Mutating a minibinder against the Tissierella protease Prp

The target was Prp, a ribosomal processing cysteine protease from Tissierella, and the sequence used may represent just one domain of it. The site was a largely helical surface, with many aliphatic side chains and some polar ones among them. Every structure and binding outcome described here was predicted by computation rather than measured.

Target sequence: MIKIKLFSDSLGNIKSYDIKGHANFAPFGEDIVCAAISVLSQTTLMGLVEVLQLQRNEIFYKIDEDTGYLNVELKNVKNERVLEKTQILLQTFKLGIESIRENYPGNVKIEYRRCDR

Starting binder, 93 residues: SEEDALFLLGEALQLPIIGIIAAQSGVDVRELLKEQRKKIRRLLKRAKSPESFIRSVAEDTERLIEESGAEISESLRDAFRANEELNLRAVRQ

Predicted complex (target, then binder):
Amino acid sequence: MIKIKLFSDSLGNIKSYDIKGHANFAPFGEDIVCAAISVLSQTTLMGLVEVLQLQRNEIFYKIDEDTGYLNVELKNVKNERVLEKTQILLQTFKLGIESIRENYPGNVKIEYRRCDR
Amino acid sequence: SEEDALFLLGEALQLPIIGIIAAQSGVDVRELLKEQRKKIRRLLKRAKSPESFIRSVAEDTERLIEESGAEISESLRDAFRANEELNLRAVRQ
């Protein structure tokens, strides 16, 4: 079971996601779903950092390979154009994981949380 | 089904790259996704094996990057190739 949390603000902007039970060592022979979520989540993070070039004060992320944990949080993204681009990536990520859950509801749980900031 | 799983895996490989292209160029991600889902379905139907399918999706994704003119760092390109290998291992079981 892979557990994904999406945190959105009151404007509908996705501000954070975390993933648990995603070992970047997807179990052999059993888990195409795990590989798909790994690819989606890691590439989205790299898009934010490497392509949109979010600075240290604009993004936080934590990776724990031993537990298969990934957390990504947007911070002080003040530029409206940059924020819009982050939402293109994050909403695309959301579409991907929702599609996987729709097809594999026993393998993926998505929790939608509100963050008031 | 196995076909649905393969489709989702191929889409997962390409979808974040589509998002990056859209973020850089301002094109509508939903229009780009619609076209790419059709192409991924065609690649799946023509594939001789799950491995050949994953390789064909990876090749198509690299073509998309070149055609779009999107600026993709070398570290992101390396990560994409590592993701292709992850997908290949997932289907070899």
């Amino acid at each position: 079971m892979i557990k994904i949390k999406l945190f959105s603000d009151s404007l509908g902007n996705i501000k954070s996601y975390d993933i648990k039970g995603h070992a970047n060592f997807a179990p052999f022979g059993e888990d195409i779903v795990c590989a798909a979520i790994s690819v989606l989540s890691q590439t989205t993070l790299m898009g934010l950092v490497e392509v949109l070039q979010l600075q240290r004060n604009e993004i936080f992320y934590k990776i724990d390979e031993d537990t298969g944990y990934l957390n990504v949080e947007l911070k002080n993204v003040k530029n409206e154009r940059v924020l819009e681009k982050t939402q293109i990536l994050l909403q695309t990520f959301k579409l991907g994981i929702e599609s996987i859950r729709e097809n594999y509801p026993g393998n993926v749980k998505i929790e939608y949380r509100r963050c008031d900031r | 089904s196995e076909e649905d799983a393969l489709f989702l895996l191929g889409e997962a490989l390409q979808l974040p790259i589509i998002g990056i292209i859209a973020a850089q160029s301002g094109v509508d991600v939903r229009e780009l996704l619609k076209e790419q889902r059709k192409k991924i379905r065609r690649l799946l139907k023509r594939a001789k094996s799950p491995e050949s399918f994953i390789r064909s999706v990876a090749e198509d994704t690299e073509r998309l990057i070149e055609e779009s003119g999107a600026e993709i760092s070398e570290s992101l390109r390396d990560a994409f190739r590592a993701n292709e290998e992850l997908n290949l291992r997932a289907v070899r079981q």

In the starting model, the binder's first helix lay along the site. Its Ala5, Leu8 and Leu9 covered the region around target Ile32 and Tyr104, its Ala12, Leu15 and Pro16 gathered around target Leu40, and its Ile20, Ala23 and Gln24 reached the patch containing target Val51, Ile88 and Leu89. The binder's fourth helix ran alongside, with hydrogen bonds from Ser75 to target Glu50 and from Asn83 to target Thr43. Each variant was made from, and compared with, the best design so far, which I call the reference.

The first variant changed binder isoleucine 17 to serine, alanine 23 to isoleucine and serine 73 to alanine, and was predicted to be a far looser binder than the starting reference. Ile23 kept the alanine's contacts with target Lys85 and Ile88 and added Leu52 and Leu89. However, binder Ile20 lost target Gly47 and Leu89, binder Gln24 lost target Val51, and positions 17 and 73 gave up their faint contacts. The bulkier residue may have propped this end of the helix away, although the mutations were not tested separately.

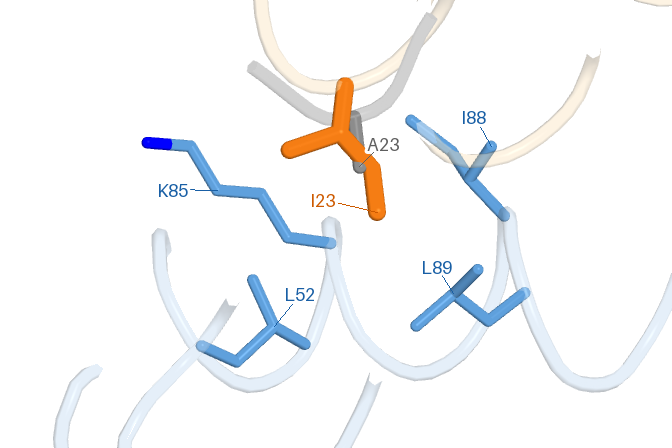
Binder alanine 23 to isoleucine, with the old side chain in gray, the new one in orange, and target Leu52, Lys85, Ile88 and Leu89 in blue. Dashes in these pictures mark polar contacts in a single prediction; the text counts only contacts that most of the models share.

For arginine 89 to tyrosine, in the binder's fourth helix, the predicted effect on binding was favorable. Neither side chain made a consistent contact with the target, so the contacts did not explain the gain. This variant became the reference.

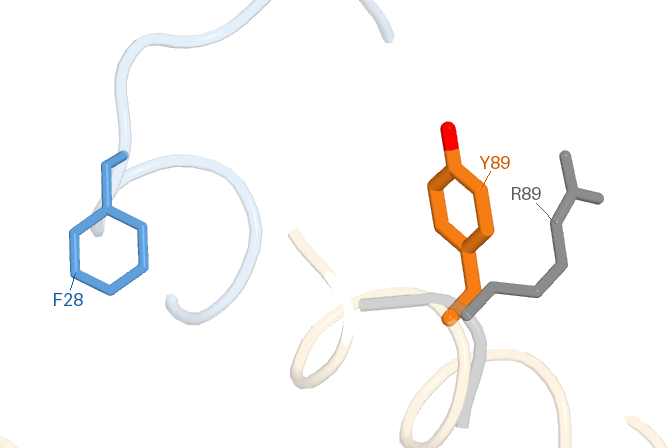
Binder arginine 89 to tyrosine, shown with target Phe28.

Following mutation of binder leucine 76 to methionine, the design was predicted to bind more weakly. Both side chains rested on target Met46 from the fourth helix, and contacts even appeared between binder Val29 and target Thr92 and between binder Tyr89 and target Phe28. The contacts offered no clear reason for the loss, though a flexible methionine may cost more to hold in place. Leucine stayed.

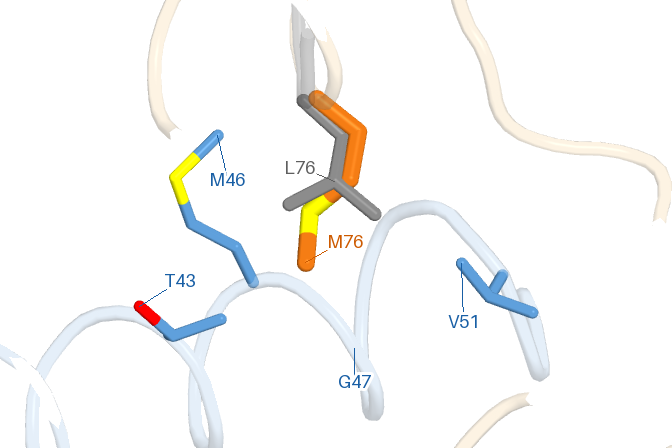
Binder leucine 76 to methionine, with target Thr43, Met46, Gly47 and Val51.

Against the reference, leucine 15 to tyrosine, midway along the binder's first helix, gave far weaker predicted binding. The leucine had bridged target Leu40 and Thr92, whereas the tyrosine left Leu40 and lay against Thr92, Leu95 and Gly96. Binder Leu86 also lost target Ala35. New hydrogen bonds elsewhere, to target Ser99 and Tyr104, did not compensate. I suspect the long, polar-tipped ring fitted poorly into the space beside target Leu40.

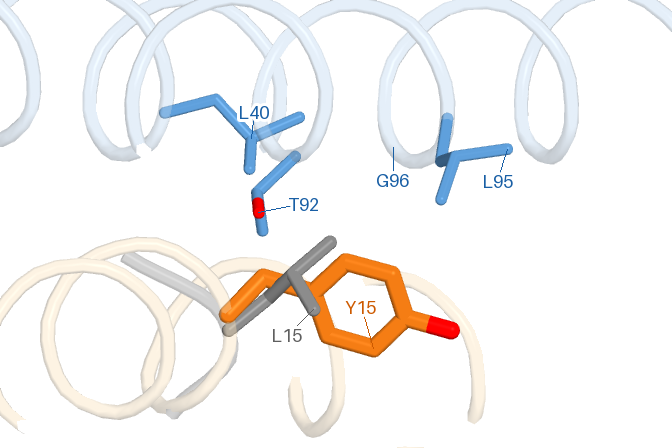
Binder leucine 15 to tyrosine, with target Leu40, Thr92, Leu95 and Gly96.

The computed verdict on binder leucine 9 to isoleucine together with leucine 33 to phenylalanine was greatly reduced binding. Leu9 had spanned target Ile32, Ala35 and Ala36, but isoleucine reached only Ile32. In the second helix, Phe33 lost the leucine's light contact with target Leu95, while binder Leu8 and Leu86 parted from target Ser99 and Ala35, respectively. Isoleucine branches closer to the backbone and may have covered the small alanines less well, but either mutation could have contributed.

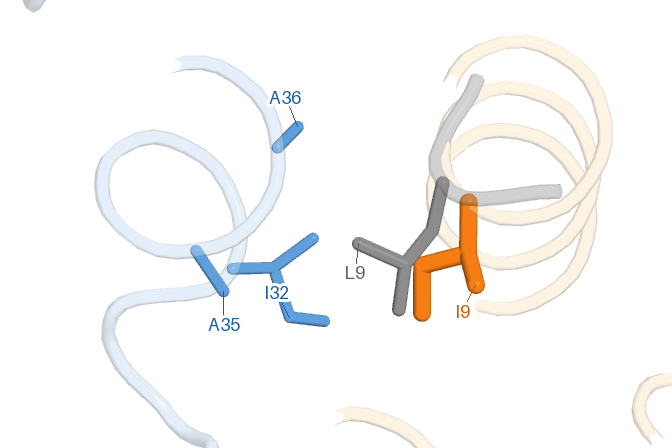
Binder leucine 9 to isoleucine, with target Ile32, Ala35 and Ala36.

Binder leucine 13 to lysine and leucine 15 to methionine were evaluated together, and the result was a looser predicted binder than the reference. Position 13 only grazed target Val39 with either residue. Met15 retained target Leu40 and Thr92 and extended to Leu95 and Gly96, and backbone hydrogen bonds formed to target Tyr104. The fourth helix gained a contact with target Thr43 but lost its hydrogen bond to Glu50 and a contact with Ala35. The cost could have come from methionine's flexibility or from a charge beside a hydrophobic surface.

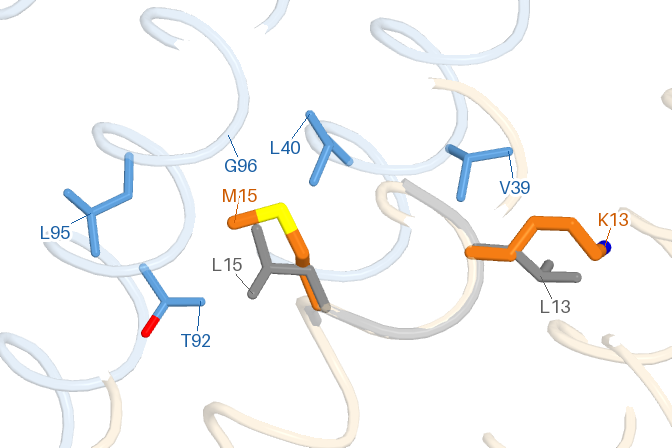
Binder leucine 15 to methionine and leucine 13 to lysine, with target Val39, Leu40, Thr92, Leu95 and Gly96.

The modelled effect of binder isoleucine 72 to leucine with asparagine 83 to aspartate was strongly favorable. Position 72, in a loop, had no lasting target contact before or after. Asp83, like the asparagine, sat against target Val39 and hydrogen bonded to Thr43. Binder Ser1 and Ala5 gained backbone hydrogen bonds to target Tyr104, while binder Ser75 lost its bond to target Glu50. A carboxylate may accept a stronger hydrogen bond from the threonine hydroxyl, but neither mutation was isolated. Both passed into the new reference.

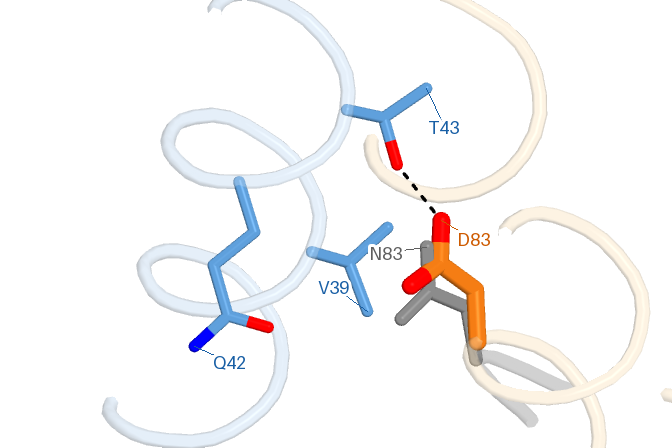
Binder asparagine 83 to aspartate, with target Val39, Gln42 and Thr43.

After the binder mutations glutamate 11 to tyrosine, leucine 15 to alanine and arginine 30 to serine, the design was expected to bind much more weakly. Ala15 no longer reached target Leu40 and only brushed Thr92. Tyr11 exchanged a marginal contact with target Ser99 for equally marginal ones with Leu95 and Gly96, and Ser30 lost the arginine's slight contact with target Leu95. Removing the leucine probably left a gap in the middle of the interface, though the other mutations may have mattered too.

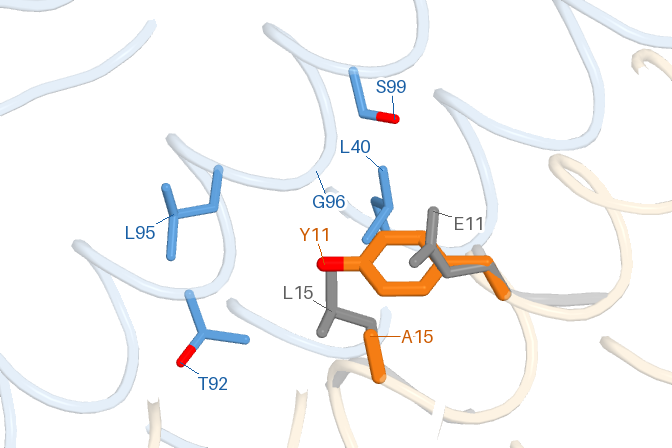
Binder leucine 15 to alanine and glutamate 11 to tyrosine, with target Leu40, Thr92, Leu95, Gly96 and Ser99.

Compared with the reference, a binder carrying leucine 8 to isoleucine, glycine 19 to alanine and alanine 23 to phenylalanine was predicted to be far weaker. It could not be placed reliably on the target, so its contacts were unknown. In the reference, binder Leu8 lay by target Asn103 and its neighbors, Gly19 skimmed target Ile88, Leu89 and Thr92, and Ala23 met target Lys85 and Ile88. Enlarging those two small residues could have prevented the helices from approaching closely.

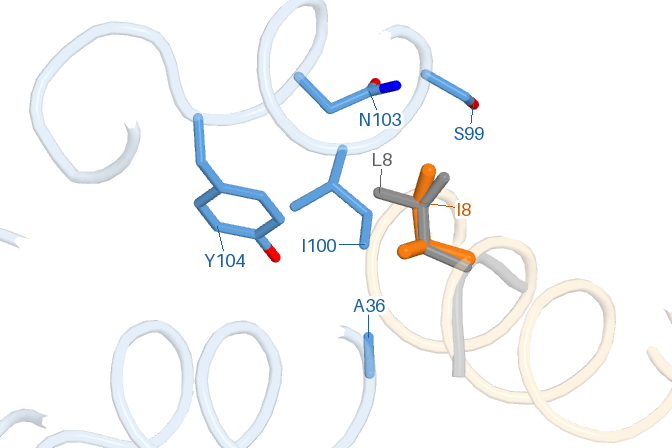
Binder leucine 8 to isoleucine, with target Ala36, Ser99, Ile100, Asn103 and Tyr104.

The verdict on binder isoleucine 20 to asparagine was a large reduction in predicted binding. The isoleucine had filled the space among target Gly47, Val51 and Leu89, and asparagine kept only Leu89. Binder Leu76 picked up target Val51, and contacts shifted around target Ser99 and Tyr104. As a single mutation, this was good evidence that the patch favored a hydrophobic side chain, presumably because an amide would shed water there without finding a hydrogen bond partner.

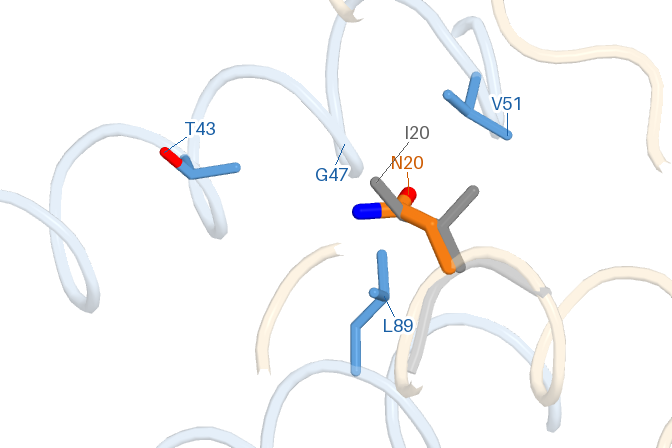
Binder isoleucine 20 to asparagine, with target Thr43, Gly47, Val51 and Leu89.

The next variant combined binder alanine 5 to tryptophan, glycine 19 to serine and serine 75 to lysine, and was modelled as a far looser binder. Trp5 lay against target Ile32 and Tyr104, but the backbone hydrogen bonds to Tyr104 disappeared, and binder Leu8 lost target Ile100. Ser19 settled against target Thr92, and Lys75 touched target Glu50 much as the serine had, despite its complementary charge. Crowding at position 5 or 19 was a plausible cause, though I could not separate them.

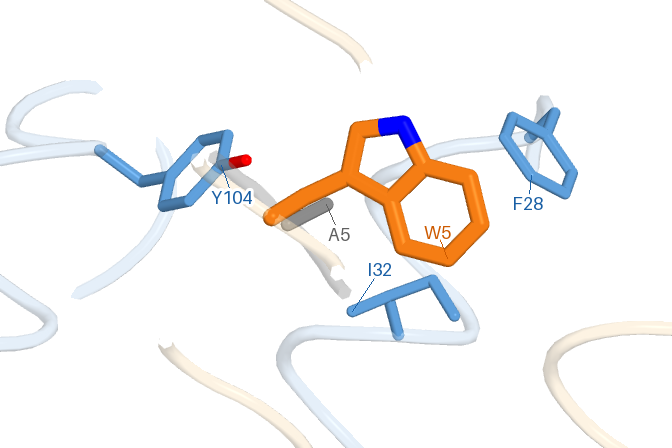
Binder alanine 5 to tryptophan, with target Phe28, Ile32 and Tyr104.

On its own, binder alanine 23 to arginine had a strongly unfavorable effect on predicted binding. No dependable arrangement of the complex emerged. The alanine had tucked against target Lys85 and Ile88, where arginine would bring both bulk and a positive charge near the lysine. Together with the isoleucine and phenylalanine variants, this suggested that there was little room at position 23.

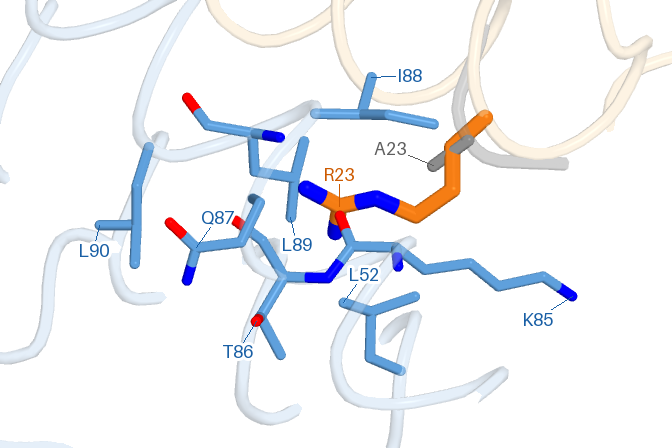
Binder alanine 23 to arginine, laid onto the earlier design's pose, with target Leu52 and Lys85 through Leu90.

With leucine 8 to isoleucine alone, the binder was predicted to bind about as strongly as before. Ile8 kept target Ile100 and Asn103 while giving up Ser99 and Tyr104, and binder Glu11 gained a hydrogen bond to target Ser99. The position seemed to accept either aliphatic shape, which pointed to the mutations at 19 and 23 as the likelier problem in the earlier triple variant. The reference kept its leucine.

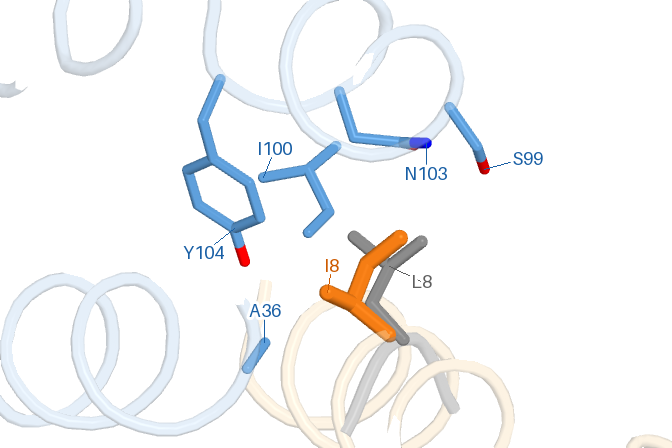
Binder leucine 8 to isoleucine as a single mutation, with target Ala36, Ser99, Ile100, Asn103 and Tyr104.

Relative to the reference, binder aspartate 4 to lysine, leucine 33 to isoleucine and asparagine 87 to threonine together gave stronger predicted binding. Where the aspartate had only grazed target Tyr104, Lys4 lay against target Asn103. Ile33 lightly touched target Thr92 as well as Leu95, Thr87 kept a faint contact with target Val39 but not Ala35, and binder Val29 gained target Ile88. Lysine's longer reach may have helped at this edge of the site, but the credit belonged to the set, which became the reference.

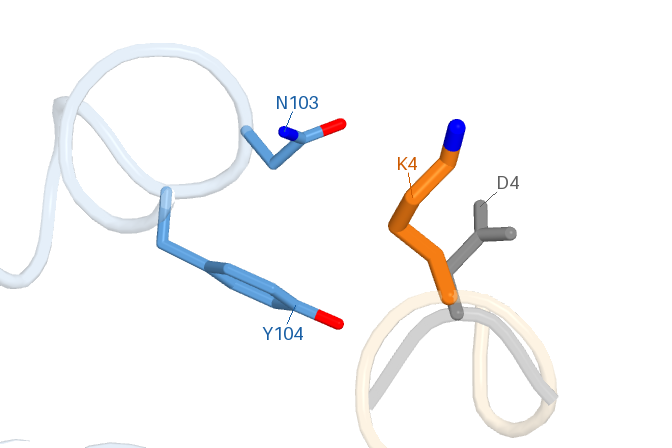
Binder aspartate 4 to lysine, with target Asn103 and Tyr104.

The computed verdict on binder threonine 87 to isoleucine was essentially unchanged binding. Isoleucine made firm contact with target Ala35 and Val39, where threonine had only brushed Val39. Meanwhile, binder Leu9 lost target Ala35, and the backbone hydrogen bonds to target Tyr104 were gone. The gains and losses may have cancelled, and threonine was retained.

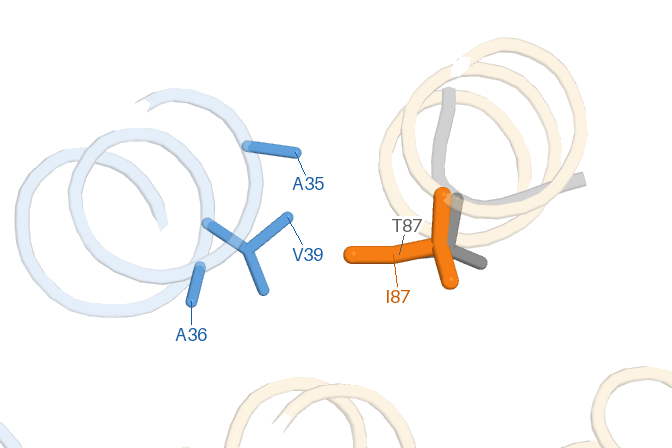
Binder threonine 87 to isoleucine, with target Ala35, Ala36 and Val39.

Combining binder leucine 8 to asparagine, aspartate 83 to glycine and alanine 90 to valine produced a far looser predicted binder. Asn8 hydrogen bonded to target Ser99 and Asn103 and touched Ile100, but lacked the leucine's contact with Tyr104. Val90 sat more firmly on target Ile32 and Ala35. Gly83, however, lost the hydrogen bond to target Thr43 and most of the contact with Val39, and binder Ala12 lost target Leu40. Glycine may also have loosened the fourth helix, and a polar residue at position 8 may have carried its own cost. None of these mutations was kept.

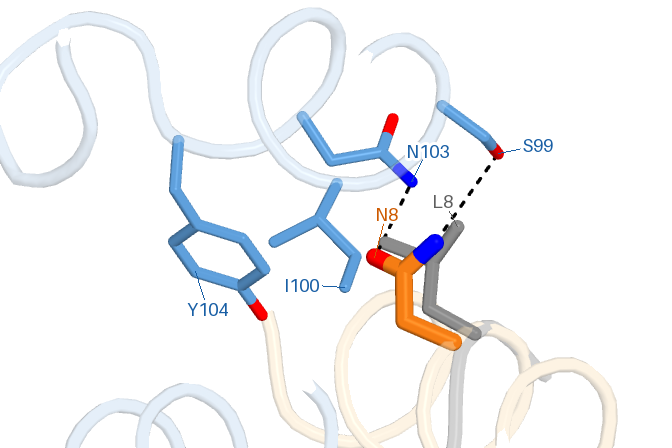
Binder leucine 8 to asparagine, with target Ser99, Ile100, Asn103 and Tyr104.

The best design overall therefore carried aspartate 4 to lysine, leucine 33 to isoleucine, isoleucine 72 to leucine, asparagine 83 to aspartate, asparagine 87 to threonine and arginine 89 to tyrosine. Its interface was modelled with confidence, and it was predicted to bind far better than the starting design.

Final binder: SEEKALFLLGEALQLPIIGIIAAQSGVDVRELIKEQRKKIRRLLKRAKSPESFIRSVAEDTERLIEESGAELSESLRDAFRADEELTLYAVRQ

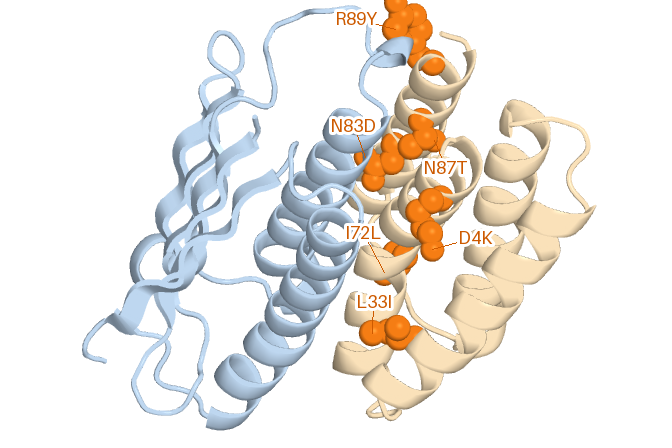
The whole final complex, with the target in pale blue, the binder in pale orange and the side chains that differ from the start as orange spheres.

What the predictions favored against this target was a first helix with a closely fitted, aliphatic face. That meant binder Leu9 over target Ile32, Ala35 and Ala36, binder Leu15 between target Leu40 and Thr92, binder Ile20 among target Gly47, Val51 and Leu89, and either leucine or isoleucine at binder position 8. Binder Ala12 and Pro16 completed this face but were never varied. Small residues were favored at binder position 23 and, less certainly, at 5 and 19. On the fourth helix, the best designs had Asp83 hydrogen bonding to target Thr43.

The predictions argued against bulk at binder position 23, a polar residue at 20 and replacing the leucine at 15, and more tentatively against asparagine at 8, isoleucine at 9 and glycine at 83. Extra contacts alone were a poor guide, since even the hydrogen bonds to target Tyr104 appeared in both better and worse variants. Every predicted gain left the hydrophobic face of the first helix intact and came from mutations around it.